# A helical minibinder against a bacterial C_GCAxxG_C_C family protein

Our target was a bacterial protein of the C_GCAxxG_C_C family, or possibly one domain of it.

Target sequence: MQNPKIQAAFKKAFTLYEGKETPHRSCGICLAETFNLETKPYQSLRKGGITGEGQCGAIKAGELVLGEIFGDPSPTGKVTQKLQKAILRFNELYKQELDFGNSESIICNSLTGQFAEFHSTERHSFCTNLASGVAKIIAQILDEFGEDFEIKPIK

The site consisted mainly of two stretches of the target, each part loop and part helix. Our starting binder was a helical chain of 78 residues.

Starting binder: QKISREKANEFFDYFLEVVKDSEEAVKLFKEMLEKYIKKGEDKPAEFLAYMATWFHEDGYISEEQYLRIFDFVKKLLQ

Predicted starting complex, target first:
């Protein structure tokens, strides 16, 4: 039986990005809020690093969330074994489980450029699924690693 | 959720009132509304929520205006 927190992470991120039940959170911000992290540092991940030229902000945010949870708190610390394993697992899972449509890369402009219009329900739904899919993958990794985590209600 | 045509028009007028001081924003909203009608979709609250999100992201409306539009849309659904 799947840990119910995994589906809760998916649903929270879906709700946050979709912007129907609560105001919209952009991709990186959505991931940070899902895992109860400060959202301000994630502002620069919007639209593939603001310009669309960077990687999908949800995927980059997933890396940052894992760094926050598993990284050494010392700035002179080494890569922890858990962080290394979590990143390798994340890279495996997102390539297997996320649907990139016709895009051959995770660059935001490539992912969103497959749609005729950026401001469309189709693109919005596509990015909603990317963000919620990343949240689900992070929660899966936390569960596999035996990490206790909480999915708090949306404020 | 479905709402009456009268309620839907009330909400479209509300959005237009919020953006009325920007000729560009009014033009863009009308163009997107025309496309929405042409598709034949009957989800006006969803359309307004997405429009508010996109207009806020593009800088046509402030966060305060965005949240007021969002609260207005939420009242439709209740």
């Amino acid at each position: 039986m799947q840990n119910p927190k995994i589906q809760a992470a998916f649903k929270k991120a879906f709700t946050l990005y979709e912007g129907k039940e609560t105001p919209h959170r952009s991709c990186g911000i959505c991931l940070a809020e899902t895992f109860n992290l400060e959202t301000k540092p994630y502002q620069s991940l919007r639209k593939g690093g603001i310009t669309g030229e960077g990687q999908c902000g949800a995927i980059k945010a997933g890396e940052l969330v894992l760094g926050e949870i598993f990284g050494d708190p010392s700035p002179t610390g080494k890569v922890t074994q858990k962080l290394q394993k979590a990143i390798l697992r994340f890279n495996e899972l997102y390539k297997q489980e996320l649907d990139f449509g016709n895009s051959e890369s995770i660059i935001c402009n490539s992912l969103t450029g497959q749609f005729a219009e950026f401001h469309s329900t189709e693109r919005h739904s596509f990015c909603t699924n990317l963000a919620s899919g990343v949240a689900k993958i992070i929660a899966q990794i936390l569960d596999e690693f035996g990490e206790d985590f909480e999915i708090k209600p949306i404020k | 959720q479905k709402i009456s045509r009268e309620k839907a028009n009330e909400f479209f007028d509300y959005f237009l009132e919020v953006v009325k001081d920007s000729e560009e924003a009014v033009k863009l909203f009308k163009e997107m509304l025309e496309k929405y009608i042409k598709k034949g979709e009957d989800k006006p609250a969803e359309f307004l929520a997405y429009m508010a999100t996109w207009f806020h992201e593009d800088g046509y409306i402030s966060e305060e205006q965005y949240l007021r539009i969002f609260d207005f849309v939420k009242k439709l659904l209740q």

One stretch ran from target Glu18 to His24, and the other from Glu117 to Ser125. Nothing here was measured experimentally; all structures and binding effects were computational predictions. Each design was made from, and compared with, the best one so far, which I'll call the baseline. Mutations always refer to the binder.

## The target's Pro23 loop and His119 patch

The first design combined Asp58 to Arg with Phe70 to Leu. Asp58, in helix 3, had hydrogen-bonded to target His119, while Phe70, in helix 4, had lain along target Lys20 to Pro23. Predicted affinity fell sharply, and no reliable bound structure emerged. Either the charge reversal or the loss of the ring could have been responsible.

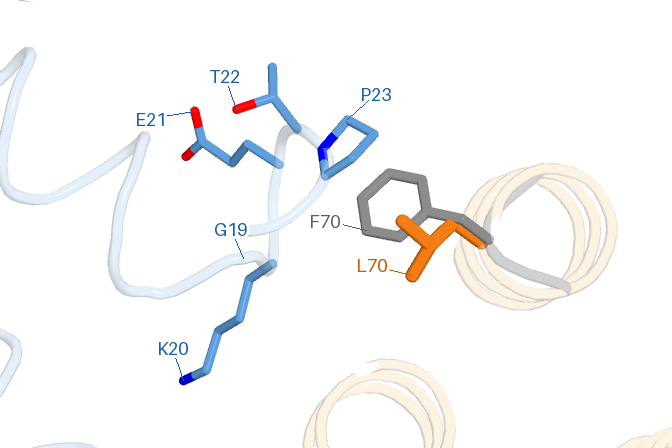
Phe70 to Leu, overlaid on the earlier pose beside target Gly19 to Pro23, with the old side chain gray, the new one orange and target residues blue. The close-ups each come from a single predicted structure, whose polar contacts are dashed; the discussion ignores those that don't recur across predictions.

Next came Glu6 to Lys, at a helix 1 position with no lasting target contact. This binder was expected to bind about as avidly as the baseline, which we kept. The lysine made no steady contact either, so the charge probably lay too far away to matter.

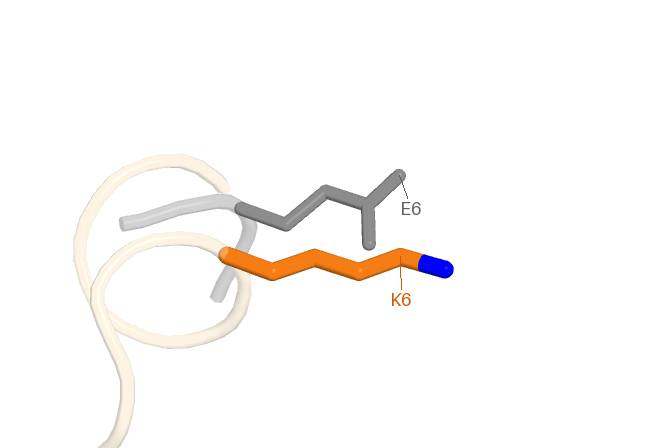
Glu6 to Lys, with no target residue near enough to draw.

We then paired Tyr66 to Leu with Phe70 to Glu, both in helix 4. Tyr66 had rested on target Pro23 and hydrogen-bonded to the His24 backbone, alongside Phe70 on the same loop. The pair appeared to impair predicted binding severely, leaving the binder's placement uncertain. Aromatic rings stack well against proline and flat stretches of backbone, and removing both plausibly cost that fit.

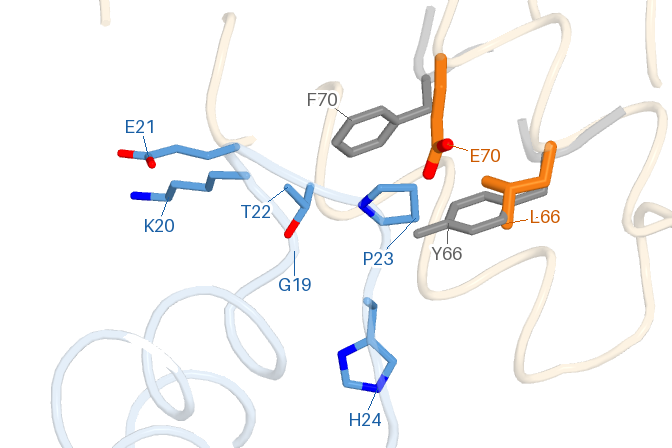
Tyr66 to Leu and Phe70 to Glu, overlaid on the earlier pose beside target Gly19 to His24.

Back in helix 3, we changed Trp54 to Leu. The tryptophan had packed against target His119 and Ser120 and hydrogen-bonded to His124. Computed affinity decreased relative to the baseline, with no dependable pose. Leucine offers neither a broad ring nor a side-chain hydrogen bond, which may explain the loss.

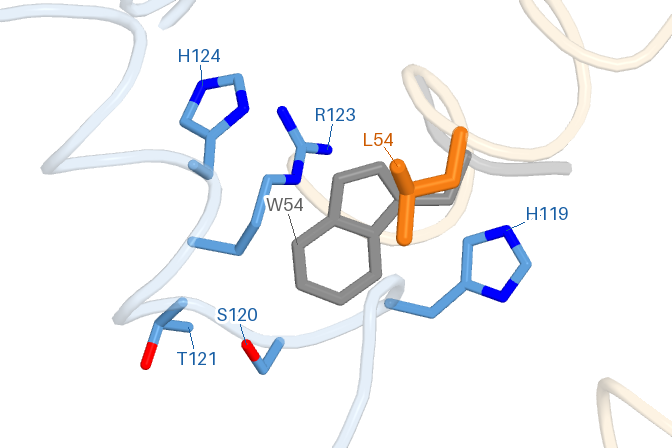
Trp54 to Leu, with target His119, Ser120 and His124.

Leu67 to Asp altered another helix 4 residue that had leaned on target Pro23. This binder was predicted to bind less avidly, and its position could not be settled. A short, charged side chain was presumably a poor partner for proline's nonpolar ring.

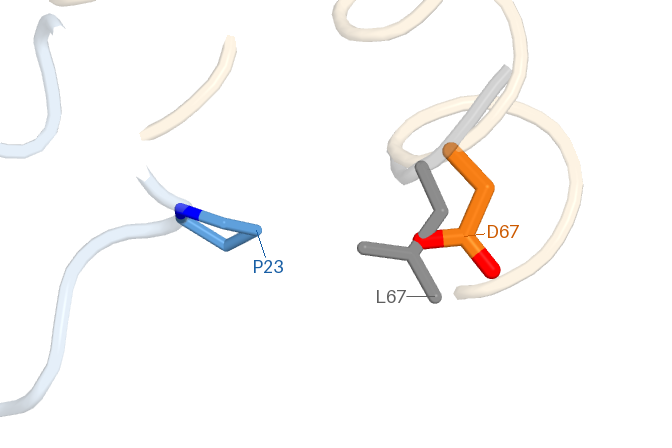
Leu67 to Asp, with target Pro23.

Another design joined Lys35 to Arg with Phe70 to Ala. Lys35, in helix 2, had formed a salt bridge with target Glu117, and Phe70 had covered the Pro23 loop. Together they appeared to weaken modelled binding, again without a trustworthy pose. Arginine kept the charge whereas alanine gave up the ring, so I would suspect position 70, though neither mutation was tested alone.

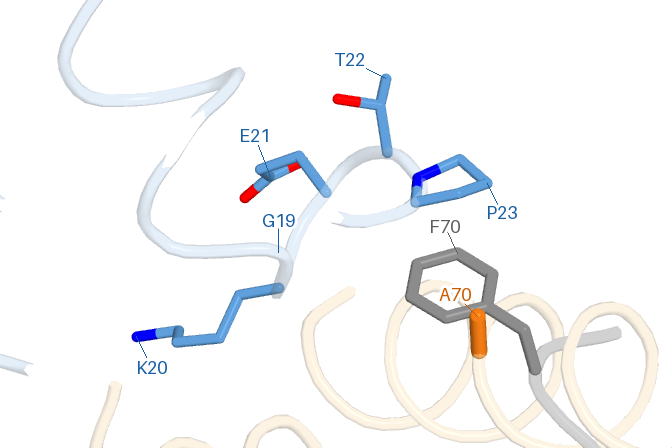
Phe70 to Ala, with target Gly19 to Pro23.

## Around target His24 and Lys20

Thr53 to Ala changed a helix 3 residue that had sat against target His24. Predicted affinity increased, and this became the baseline. Alanine still touched His24, while binder Tyr50 gained packing and a hydrogen bond with target Glu18. The smaller, helix-favoring residue may have let the binder settle better, even though binder Glu41 now lay near the like-charged target Glu122.

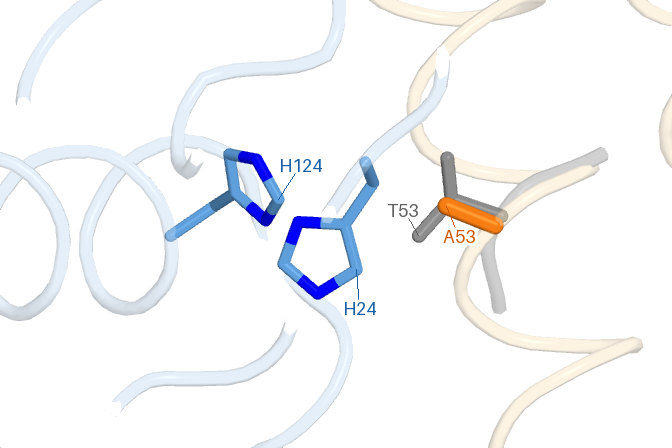
Thr53 to Ala, with target His24 and His124.

With Ala53 in place, we tried Met32 to Asn and Glu57 to Gln. Met32, in helix 2, had packed on target His119; Glu57, in helix 3, had touched and hydrogen-bonded to His24. This binder was expected to bind far less avidly. Asn32 only grazed His119, and Gln57 left His24 to brush target Ser26 and Arg46. Binder Tyr50 also moved from target Glu18 and Thr121 toward His119 and Ser120, suggesting that the interface had slipped.

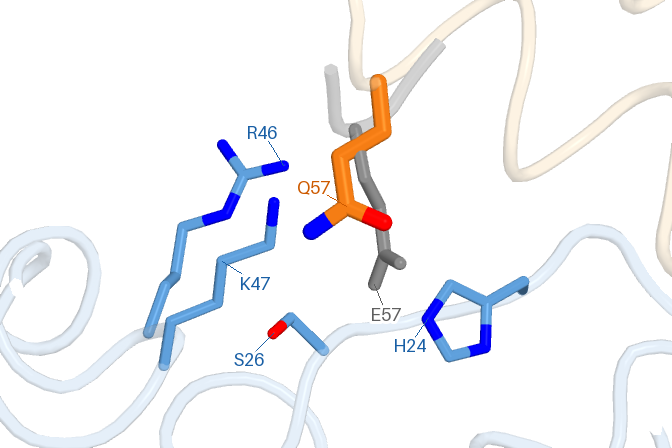
Glu57 to Gln, with target His24, Ser26 and Arg46.

Phe70 to Trp enlarged the ring lying along target Lys20 to Pro23. The mutation appeared to impair predicted binding. Tryptophan touched the same residues, but binder Lys74 lost a hydrogen bond to the target's Glu21 backbone. Perhaps the added bulk brought no compensating interaction in this setting.

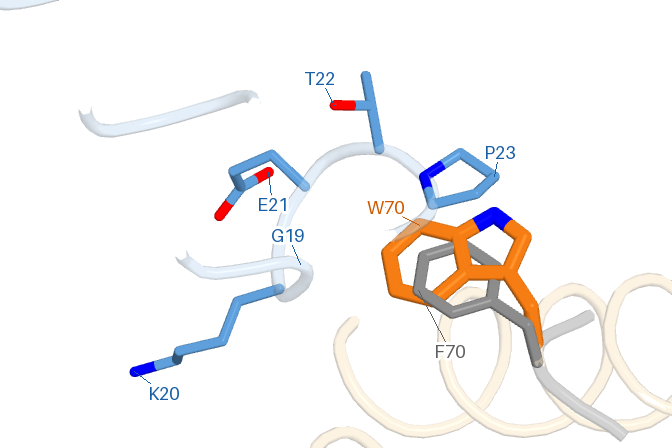
Phe70 to Trp, with target Gly19 to Pro23.

We then combined Ala49 to Phe with Phe70 to Trp. Ala49, in helix 3, had scarcely reached target Gly19, near the loop residues under Phe70. Computed affinity rose, and both mutations entered the baseline. Phe49 packed on target Lys20, while Trp70 left that lysine, stayed on Glu21 to Pro23 and hydrogen-bonded to the Gly19 backbone. The Lys74 bond was again lost.

Since Trp70 alone had fared worse, adding Phe49 made the difference, probably by covering the lysine's hydrocarbon stem and repositioning the tryptophan. We never saw Phe49 without Trp70.

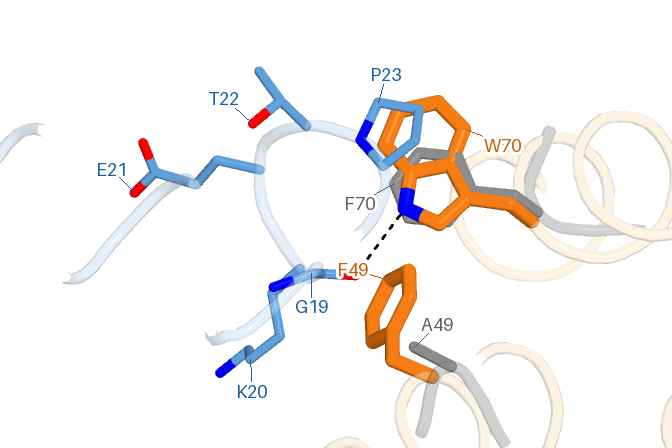
Ala49 to Phe and Phe70 to Trp, with target Gly19 to Pro23.

Phe49 to Tyr and Ala53 to Ser each added a hydroxyl, at residues touching target Lys20 and His24 respectively. This binder was predicted to bind much less avidly. Both contacts survived, but binder Tyr50 again abandoned target Glu18 and Thr121 for His119 and Ser120. One or both hydroxyls may have been awkward to bury.

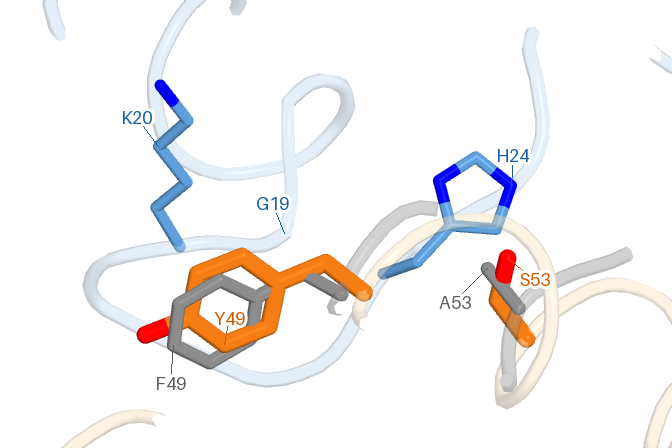
Phe49 to Tyr and Ala53 to Ser, with target Gly19, Lys20 and His24.

## The target's His119 to His124 stretch

Trp54 to Thr came together with Lys74 to Glu. Trp54 had spanned target His119, Ser120 and His124, whereas Lys74, in helix 4, now only skimmed Lys20 and Glu21. The pair appeared to damage modelled binding badly, and no convincing complex formed. Losing the large ring seemed the likelier cause, although a new negative charge near target Glu21 could have contributed.

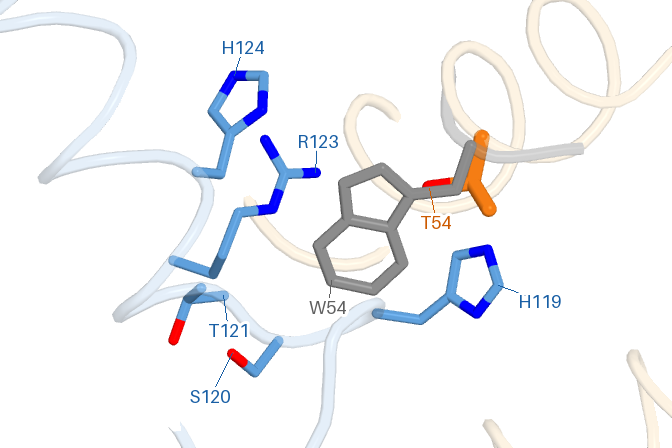
Trp54 to Thr, with target His119, Ser120 and His124.

Next we paired Trp54 to Tyr with Tyr66 to Asn, changing the ring at target His119 and the ring at Pro23. Predicted affinity dropped steeply, and the binder had no well-defined placement. Both halves of the interface may have been disturbed.

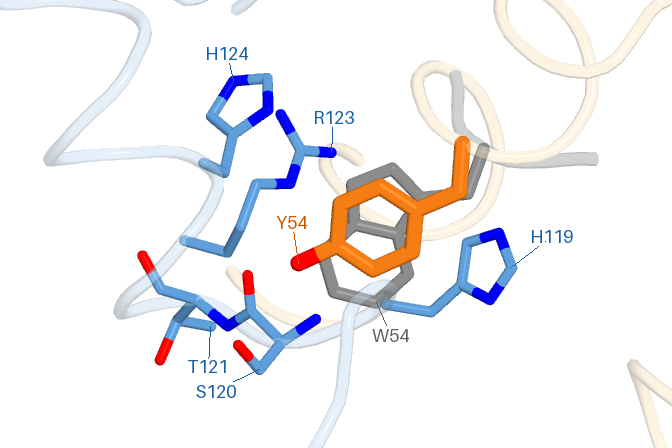
Trp54 to Tyr, with target His119, Ser120 and His124.

Trp54 to Tyr was then made alone, at the residue contacting target His119, Ser120 and His124. This binder was also expected to bind far less avidly. Tyrosine kept His119 and hydrogen-bonded to target Arg123, but lost Ser120 and His124. Binder Tyr50 lost target Glu18, and binder Glu57 stopped packing on His24. With leucine and tyrosine each falling short, the site seemed to need tryptophan's particular shape and ring NH.

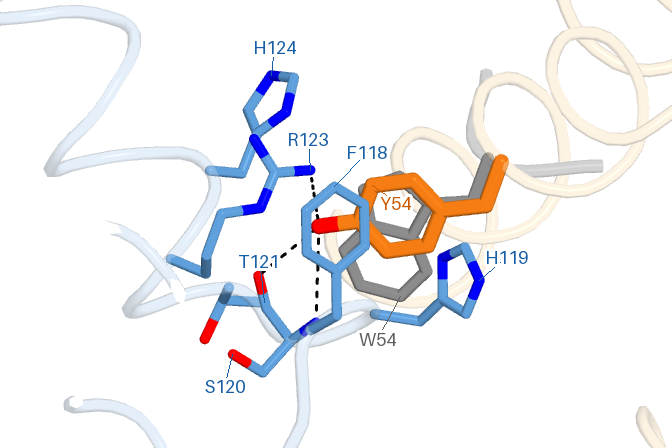
Trp54 to Tyr, with target His119, Ser120, Arg123 and His124.

## The rim and the target's Thr121

Phe55 to Met, in helix 3, and Asp71 to Asn, in helix 4, changed residues with no persistent target contact. The pair appeared to improve predicted binding, and both were carried into the baseline. Neither new residue touched the target steadily, so the contacts did not explain the gain, and neither mutation could be credited separately.

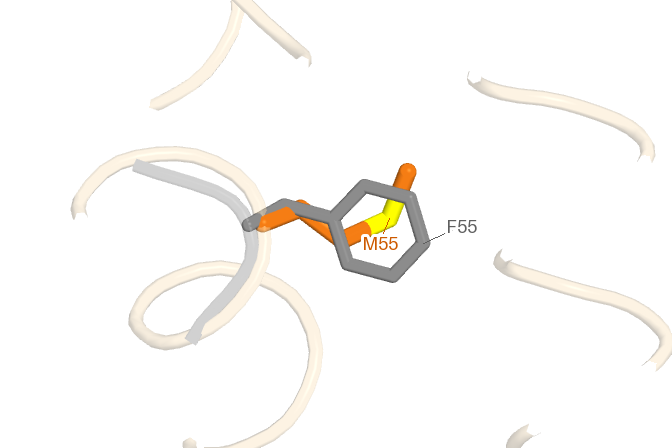
Phe55 to Met, with no target residue near enough to draw.

Lys2 to Asn, in a loop, and Leu28 to Phe, in helix 2, likewise changed residues without a regular target partner. Computed affinity was roughly maintained, and the baseline stayed. Asn2 remained out of contact, although Phe28 reached target His119 and binder Glu57 gained a hydrogen bond to target Ser26. These additions apparently contributed little overall.

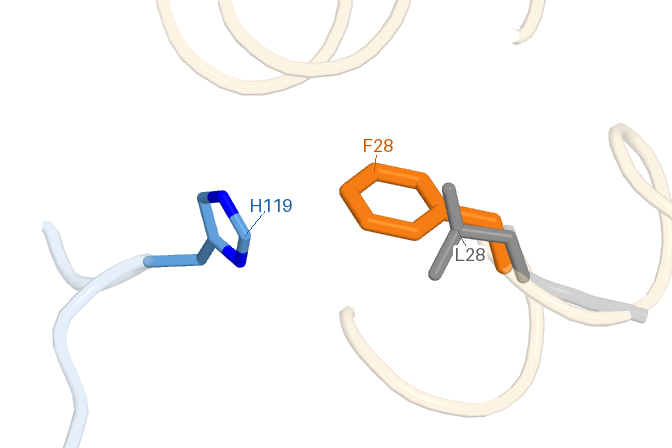
Leu28 to Phe, with target His119.

We also made Leu28 to Phe by itself, replacing a leucine that had not engaged the target. The binder was predicted to bind about as avidly as the baseline, so we did not adopt it. The ring again met target His119, which binder Met32 and Trp54 perhaps already covered well enough.

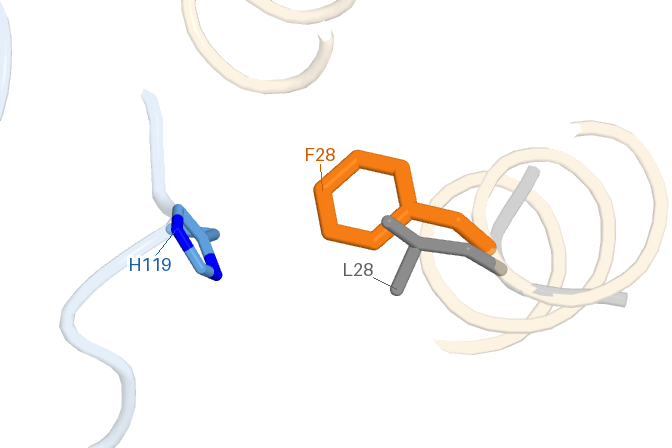
Leu28 to Phe alone, with target His119.

Tyr50 to Arg replaced a helix 3 ring that had touched target Glu18, Lys20, Thr121 and His124 and hydrogen-bonded to Glu18. The mutation appeared to impair modelled binding greatly. Arginine packed on target Ser120, Thr121 and His124 and hydrogen-bonded to Thr121, but gave up Glu18 and Lys20. Binder Glu41 lost Thr121, and Trp54 lost its bond to His124. The tyrosine had probably been valuable because it bridged both stretches of the site.

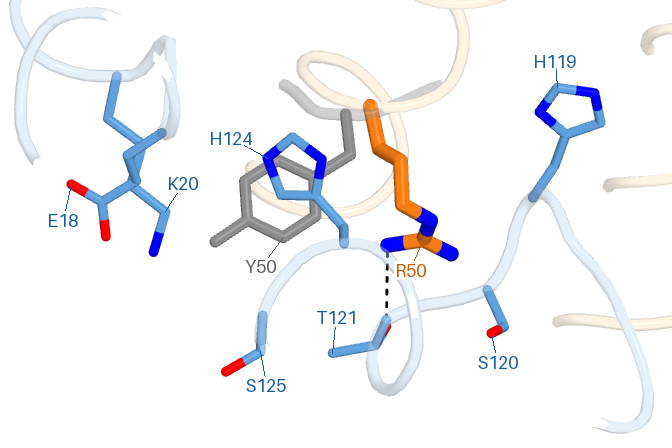
Tyr50 to Arg, with target Glu18, Lys20, Ser120, Thr121 and His124.

Glu34 to Lys, in helix 2, and Tyr60 to Leu, in a loop, altered residues with no steady hold on the target. Predicted affinity decreased. The new residues made no lasting contact either, yet binder Lys35 stopped packing on target Glu117, Lys39 lost its salt bridge to Glu122, and Glu41 lost its hydrogen bond to Thr121. An indirect shift around helix 2 was one possible explanation.

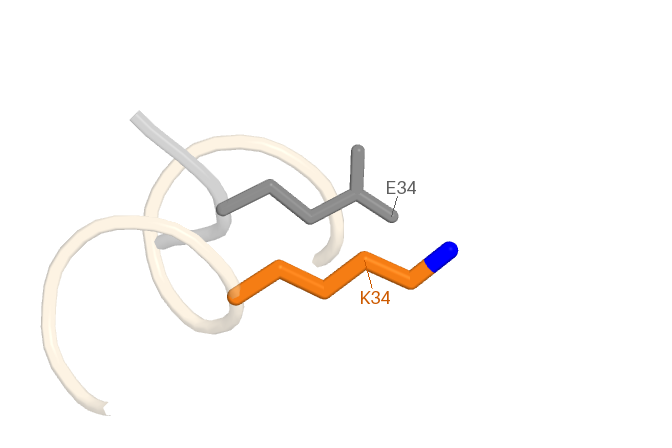
Glu34 to Lys, with no target residue near enough to draw.

## The whole interface

The best design overall carried Ala49 to Phe, Thr53 to Ala, Phe55 to Met, Phe70 to Trp and Asp71 to Asn. It was predicted to bind far better than the starting binder, with a confidently modelled interface.

Final binder: QKISREKANEFFDYFLEVVKDSEEAVKLFKEMLEKYIKKGEDKPAEFLFYMAAWMHEDGYISEEQYLRIWNFVKKLLQ

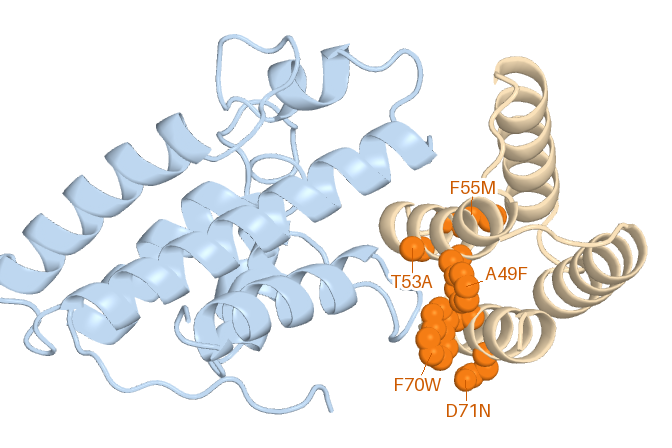
The final complex, with the target pale blue, the binder pale orange and the side chains that differ from the start as orange spheres.

So what did this target want? The predictions favored aromatic rings on the binder: Trp54 at target His119 and His124, and Tyr50 reaching from Glu18 across to Thr121. Along the Pro23 loop they favored a nonpolar Leu67 and Phe49 together with Trp70, and against His24 a small Ala53. The best design also kept Tyr66, Met32, Glu57 and Asp58, whose replacements fared poorly but were only tested in pairs. Around the rim, binder Lys35, Lys39, Glu46 and Glu57 met opposite charges on target Glu117, Glu122, Lys20 and Arg46.

The predictions argued against replacing Trp54 or Tyr50, putting an acid against target Pro23, adding hydroxyls at binder positions 49 and 53 together, or introducing Trp70 without Phe49. Extra packing on target His119 brought no clear predicted gain, and positions out of contact with the target could not be assumed neutral.